# Side-chain swaps in a minibinder against a MobV family relaxase

The target is a MobV family relaxase from the Bacillus cereus group, possibly just one domain of it.

Target sequence: MAHVQKYTKGNVQGLSIHWDRKTEKHSNLDIDKERSDLNYDLCEKEGDTLFRMNQRLSEVHALKRNDLKVCADWVVTLPENLKGISEKEQREFFEKTYEFLANRYGGEKNVLSANVHMDETTPHMHFAFIPVVWDKKKQREKVSAKEVLTRKELKTFHQDLDVFLKQEIPHIYKEGILNDKT

Starting minibinder: QLNMSPEEIERLAERMVREYLERRRRAGPGADDVPPFLPEDEPIIAAMTDRQFALFMRHYNRYLEENQ

Co-folded model of the target and the binder:
Amino acid sequence: MAHVQKYTKGNVQGLSIHWDRKTEKHSNLDIDKERSDLNYDLCEKEGDTLFRMNQRLSEVHALKRNDLKVCADWVVTLPENLKGISEKEQREFFEKTYEFLANRYGGEKNVLSANVHMDETTPHMHFAFIPVVWDKKKQREKVSAKEVLTRKELKTFHQDLDVFLKQEIPHIYKEGILNDKT
Amino acid sequence: QLNMSPEEIERLAERMVREYLERRRRAGPGADDVPPFLPEDEPIIAAMTDRQFALFMRHYNRYLEENQ
């Protein structure tokens, strides 16, 4: 199950304080692949969430308004029918979900963080990104949550994610479907 | 981790919004450069659980929208 929320530049300051302090910023992936009890950030860029936002916003056009939505956050929760899979398989689920989202929203350059919280009731990922589109009139990249997160985009998101995951990790998805409905 | 009730979290969110908007008003032309949170606010935001933080942000954004 997934839902999206939009945030202003000011909101991201608070998000960065909270998310970056909860996530162990350890790049020792060889040792940590079998450790699923820790929170982690799948975004490997330097800096924290706020630093990454300021870096990308310096490269694109954004209207100077205090209410401009510069960040979108897809919250992807481990589906109920997949709760029976291993923690290693749960990490694989979030890694593939990250790949789908990054490719869908303009690549790694637009990603701010992908914080996976494993220490809550149900594992979930906060995939935070800047919604960037090409402005044909001005011939430049611009921030527009409205143009990226359209009604059609929101209606098609879950089906597209489901199709992608069934293609990429069918062994996990088949096992989960046999155990429960979503 | 802070032992804060949902009501205390709502009041905290409302207070931070009011203080932020006042700082923006005082900054005039520089309002867009005013940070929403001061360094003194960071420890309490960092100490929240995910549940507390989600509730805090919901109230913060609601109050911000209602008072702009």
């Amino acid at each position: 199950m997934a839902h999206v929320q939009k945030y202003t530049k000011g909101n991201v300051q608070g998000l960065s304080i909270h998310w970056d302090r909860k996530t162990e910023k350890h790049s020792n992936l060889d040792i940590d692949k079998e450790r699923s009890d820790l929170n982690y950030d799948l975004c490997e860029k330097e800096g924290d969430t706020l630093f990454r936002m300021n870096q990308r916003l310096s490269e694109v056009h954004a209207l100077k308004r205090n209410d401009l939505k510069v960040c979108a956050d897809w919250v992807v929760t481990l589906p109920e029918n997949l709760k029976g899979i291993s923690e290693k398989e749960q990490r694989e689920f979030f890694e593939k979900t990250y790949e789908f989202l990054a490719n869908r929203y303009g690549g790694e350059k637009n990603v701010l963080s992908a914080n996976v919280h494993m220490d809550e009731t149900t594992p979930h990922m906060h995939f935070a990104f800047i919604p960037v589109v090409w402005d044909k009139k001005k011939q430049r990249e611009k921030v527009s949550a409205k143009e990226v997160l359209t009604r059609k985009e929101l209606k098609t998101f879950h089906q597209d994610l489901d199709v992608f995951l069934k293609q990429e990790i069918p062994h996990i998805y088949k096992e989960g479907i046999l155990n429960d409905k979503t | 981790q802070l032992n804060m009730s949902p009501e205390e979290i709502e009041r905290l969110a409302e207070r931070m919004v009011r203080e932020y908007l006042e700082r923006r008003r005082r900054a005039g032309p520089g309002a867009d450069d005013v940070p929403p949170f001061l360094p003194e606010d960071e420890p309490i935001i960092a100490a929240m659980t995910d549940r507390q933080f989600a509730l805090f942000m919901r109230h913060y954004n609601r109050y911000l929208e209602e008072n702009q």

All structures here are computed rather than measured, as is every verdict on whether a swap strengthens binding, weakens it or leaves it alone.

## A31->D, D32->T and T49->S

The variant carrying A31->D, D32->T and T49->S is a better predicted binder than the starting design. All three swaps lie in binder loops. Where D32 only grazed the target's K64 and N66, T32 settles against K64. Position 31 has no lasting contact with either side chain, and S49 brushes the target's H18 and E120, much as T49 brushed H18.

Next door, the binder's unchanged D33 gains a salt bridge to the target's K9. A better-seated loop could explain the gain, though no one swap can take the credit. All three are kept, and this variant becomes the reference, the best design so far and the basis for further swaps.

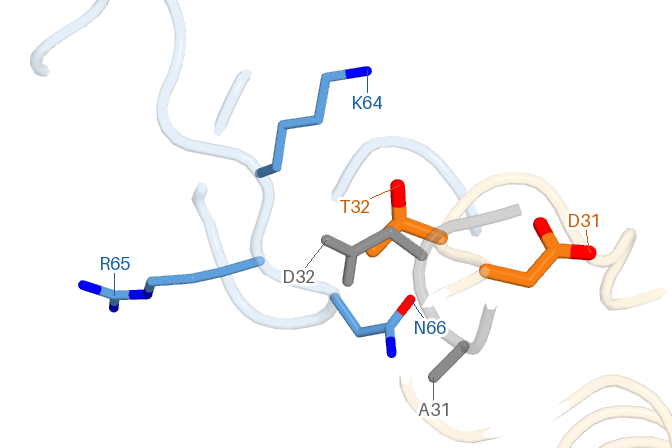
D32->T and A31->D near the target's K64, R65 and N66, with old side chains in gray, new ones in orange and target residues in blue. Only one of the repeated predictions is pictured each time, with dashes for its possible hydrogen bonds; the text follows the consensus of the predictions, so the two can differ.

## R24->V, T32->V and E42->R

Combining R24->V, T32->V and E42->R gives a much poorer predicted binder. It has no reliable placement on the target, so we can reason only from the old contacts. R24, in the binder's first helix, lay against the target's N66, and valine has far less reach. V32 keeps threonine's shape but lacks its hydroxyl beside the target's K64. E42, in the second helix, rested on the target's I17, and arginine reverses its charge on a target face rich in basic residues. Any of these could be responsible, and none is kept.

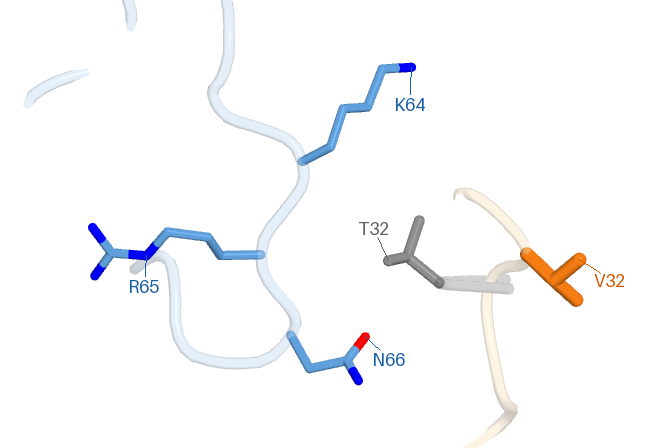
T32->V with the target's K64, R65 and N66.

## A46->L

On its own, A46->L makes the design a far poorer predicted binder. In the reference, A46 sits in the second helix with its methyl group against the target's R21. The leucine variant finds no convincing binding mode. Its branched side chain may sit awkwardly there, but the contacts do not establish a cause. Alanine stays.

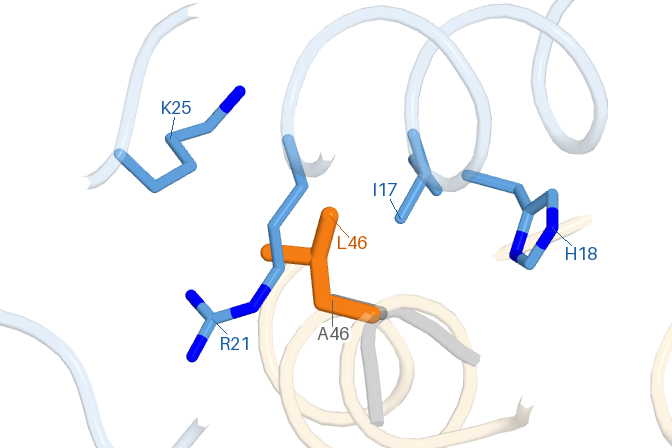
A46->L overlaid on the reference pose, with the target's I17, H18, R21 and K25.

## F37->T

The F37->T variant is a much poorer predicted binder, and its position on the target becomes uncertain. The binder's F37, a loop residue, lays its ring over the target's Q13 and G14 while its backbone hydrogen-bonds to Q13. A glycine in a helix leaves an exposed patch that a flat ring can cover well. Threonine could still offer the backbone bond, so the lost ring is the likelier explanation. F37 is retained.

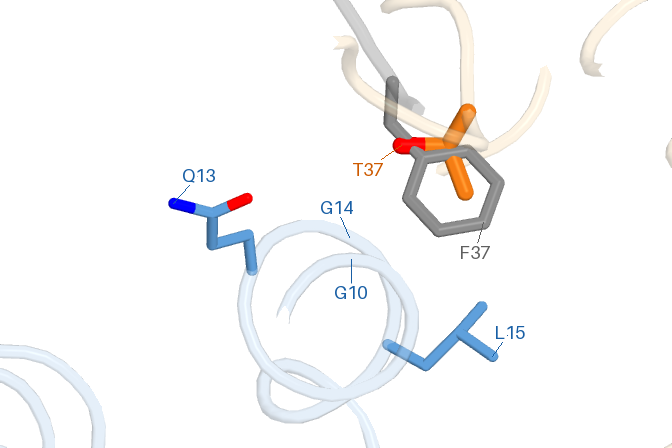
F37->T beside the target's G10, Q13, G14 and L15.

## A27->R, P35->N and P36->L

With A27->R, P35->N and P36->L together, the design is again a far poorer predicted binder. A27, in the first helix, had no regular partner on the target. In the loop that follows, P35 skimmed the target's Q13 and P36 lay on G10. No trustworthy complex emerges for the variant. Removing both prolines may loosen the stretch leading into F37, but that cannot be separated from the effect of the new arginine. The reference stands.

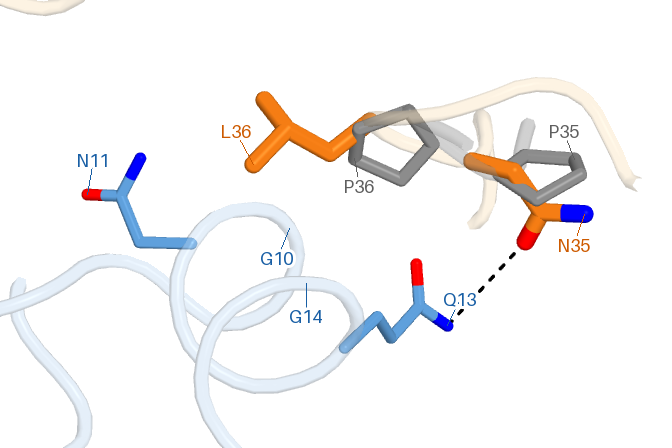
P36->L and P35->N with the target's G10, N11, Q13 and G14.

## P36->Y

P36->Y yields a much better predicted binder. Proline at this loop position touched only the target's G10. Tyrosine keeps that contact, extends onto N11 and hydrogen-bonds to T8, while its backbone forms a hydrogen bond to Q13.

The chemistry suits the site: a broad ring covers the surface around a glycine, and a hydroxyl can pair with polar groups at the edge. Leaving proline also frees a backbone NH. The leucine tried here had that NH too, but it lacked the ring and came with other swaps, so we cannot say which feature matters most. Y36 joins the reference.

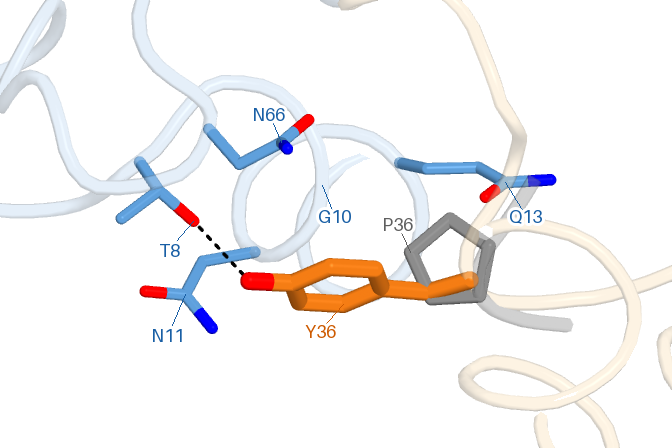
P36->Y among the target's T8, G10, N11, Q13 and N66.

## R24->L, F37->G and A46->V

Introducing R24->L, F37->G and A46->V produces a far poorer predicted binder, with no dependable docking arrangement. The binder's R24 by now only grazes the target's N66, so it has little direct contact to lose. G37 removes the ring over the target's Q13 and G14 and makes the loop more flexible. V46 puts a β-branched residue, less comfortable in a helix, where alanine touched the target's R21 and hydrogen-bonded to it through the backbone. The threonine result makes position 37 a natural suspect, without clearing the others. All three are dropped.

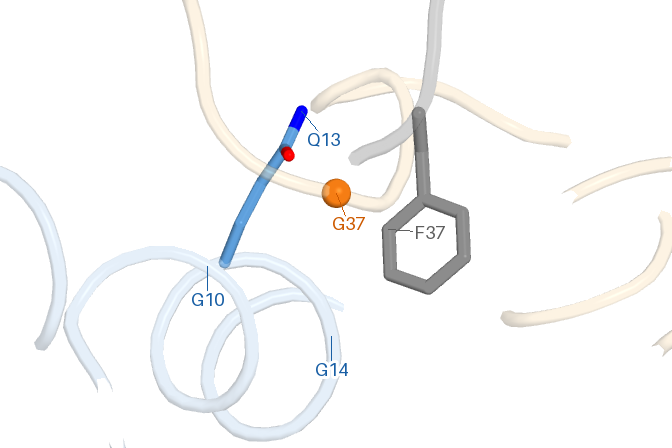
F37->G overlaid on the reference pose, with the target's G10, Q13 and G14.

## F37->R, E42->L and F53->Y

The set F37->R, E42->L and F53->Y also makes a much poorer predicted binder, one that cannot be placed with confidence. Arginine replaces the binder's F37 ring with a flexible, charged chain. Leucine might suit the target's I17, but it gives up the negative charge of E42. F53, in the binder's third helix, nestles against the target's G14, L15 and H18, where an added hydroxyl could be crowded or lack a partner. These possibilities cannot be untangled, and the reference is unchanged.

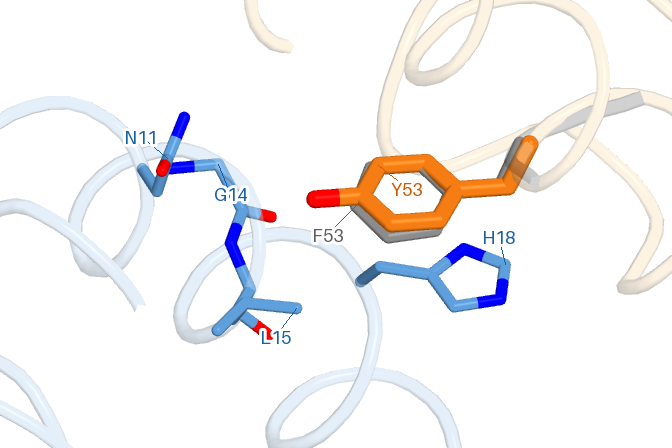
F53->Y overlaid on the reference pose, with the target's N11, G14, L15 and H18.

## I45->M

Conservative as it looks, I45->M leaves a far poorer predicted binder. I45 in the binder's second helix meets the target's I17 in a plain hydrophobic contact, and with methionine the complex is no longer well defined. Since both side chains are nonpolar, shape probably matters: compact, branched isoleucine may fit in a way that a longer, floppier chain does not. I45 remains.

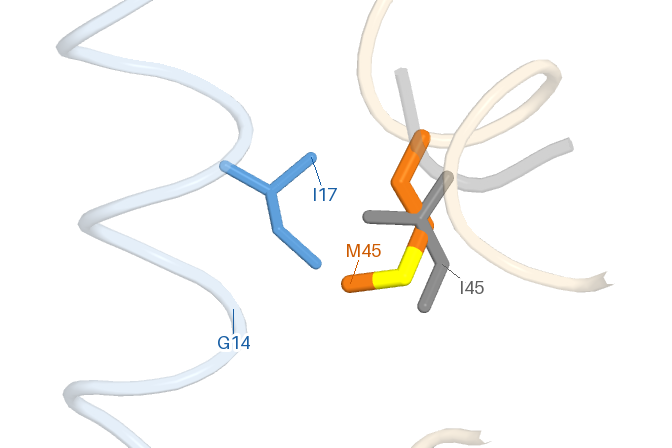
I45->M next to the target's G14 and I17.

## M48->Q

M48->Q results in a much poorer predicted binder that lacks a credible bound structure. The binder's M48 lies in the loop between the second and third helices, and it reaches the target through a backbone hydrogen bond to R21. Glutamine has the same backbone, so the contacts do not explain the loss. Perhaps the nonpolar side chain helps hold this turn in shape. Methionine is kept.

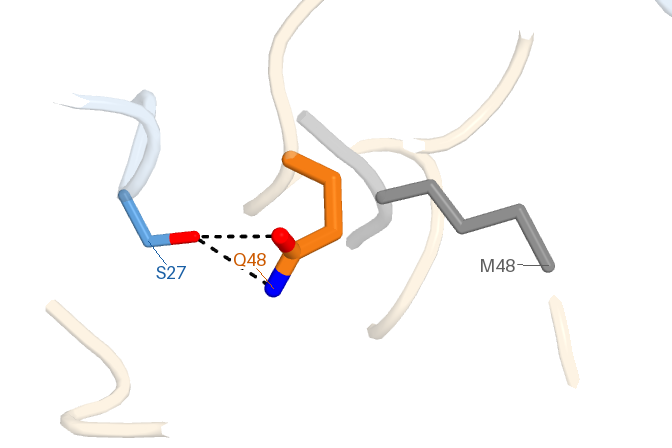
M48->Q with the target's S27.

## N61->L

A far poorer predicted binder comes from N61->L. In the reference, the third helix presents N61 for a hydrogen bond to the target's N11. Leucine is similar in size but its side chain can neither donate nor accept that bond, and the variant has no settled position on the target. The site appears to want a polar partner, so N61 stays.

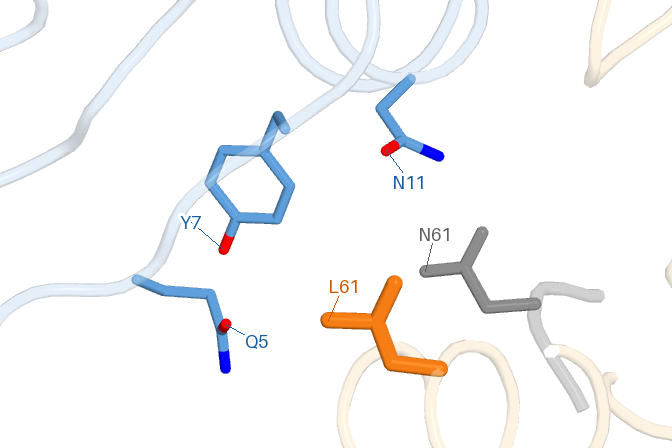
N61->L near the target's Q5, Y7 and N11.

## Y36->S, D50->N and F53->Y

Together, Y36->S, D50->N and F53->Y give a much poorer predicted binder, again without a reliable complex. Serine is too short to reproduce the reach of Y36 across the target's T8, G10 and N11. D50, in the binder's third helix, hydrogen-bonds to the target's H18 and forms a salt bridge with K22, while lying close to the like-charged E120. Asparagine would ease that repulsion but sacrifice the salt bridge. Y53 again adds a hydroxyl near the target's G14, L15 and H18, and again its own effect is masked by its companions. None is adopted.

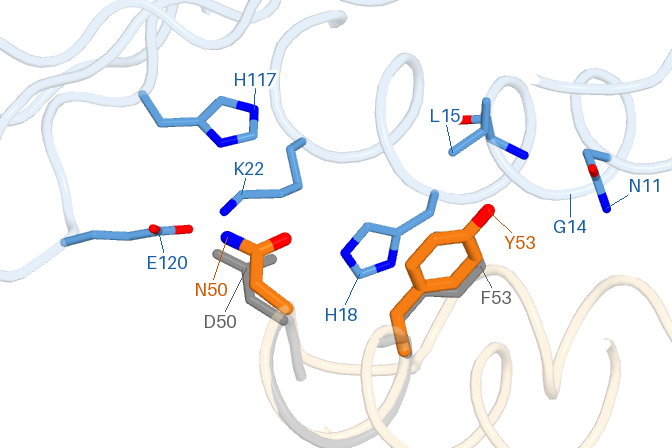
D50->N and F53->Y overlaid on the reference pose, with the target's N11, G14, L15, H18, K22, H117 and E120.

## H59->L

The H59->L variant is a better predicted binder. Neither histidine nor leucine at this position in the binder's third helix makes persistent contact with the target, so the interface offers no explanation. Leucine favors helices and might steady the one that carries D50, F53, M57 and N61, though that is only an inference. L59 is carried into the reference.

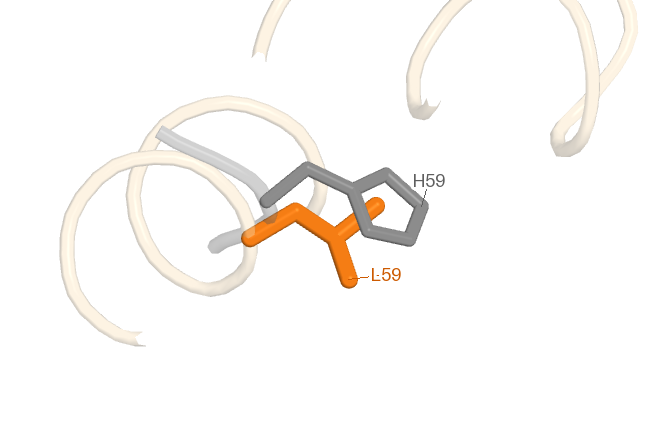
H59->L, with no target residue close enough to be drawn.

## S49->W

With S49->W, the design is a far poorer predicted binder, and its placement becomes doubtful. The binder's S49 sits in the loop just before D50 and only brushes the target's H18. Both serine and threonine have been accommodated here, which suggests that the large indole crowds the target helix or distorts the turn. Serine is retained.

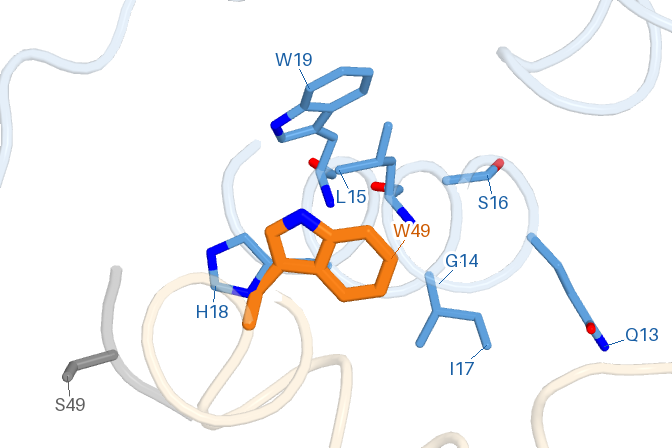
S49->W overlaid on the reference pose, with the target's Q13 through W19.

## A46->W

A46->W is about as good a predicted binder as the reference. Tryptophan still lies against the target's R21, although the backbone hydrogen bond that alanine made to it is gone. An indole can stack on an arginine, which might offset that loss. The result rules out a simple size limit at the binder's position 46: leucine alone fared badly, yet a larger, flat side chain is tolerated. With nothing gained, A46 stays.

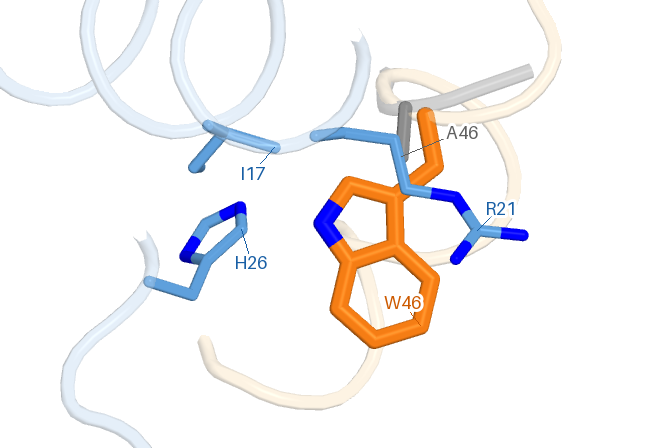
A46->W beside the target's I17, R21 and H26.

## The best design

The best design carries A31->D, D32->T, P36->Y, T49->S and H59->L. It is a much better predicted binder than the starting design, and its interface is modelled with confidence.

Final sequence: QLNMSPEEIERLAERMVREYLERRRRAGPGDTDVPYFLPEDEPIIAAMSDRQFALFMRLYNRYLEENQ

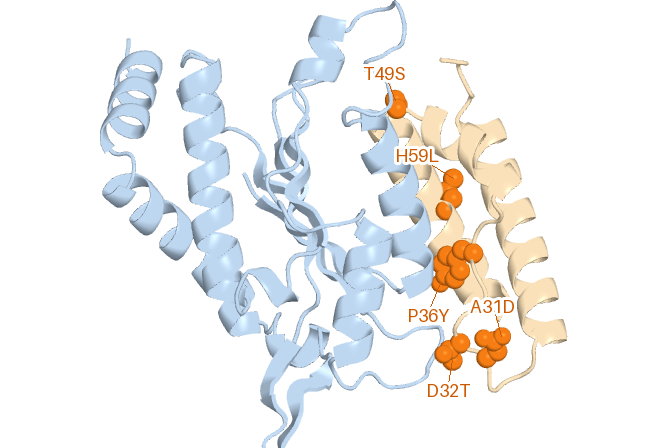
The whole final complex, with the target in pale blue, the binder in pale orange and side chains that differ from the start as orange spheres.

## What this target wants from a binder

The predictions favor a binder that follows the target's helical face from K9 to K22. Aromatic rings suit the glycines there: the binder's Y36 covers G10, while F37 and F53 meet G14. The target's I17 is best served by isoleucine at binder position 45, with E42 alongside. Its N11 takes packing from the binder's M57 and a hydrogen bond from N61, and its Q13 pairs with the backbone of binder residues 36 and 37.

At either end, the modelled interface uses acids, with the binder's D33 facing the target's K9 and D50 facing K22, H18 and H117. The binder's T32 rests on the target's K64 and R65. These residues were never changed singly, so their individual worth is less certain. Around the target's R21, the predictions favor alanine or tryptophan at binder position 46, methionine at 48 and a small residue at 49. Away from the interface, they prefer leucine to histidine at 59.

The predictions argue against losing the ring at binder position 37, putting leucine at 46 or 61, adding bulk at 49, or assuming that similar-looking swaps at 45 and 48 are harmless.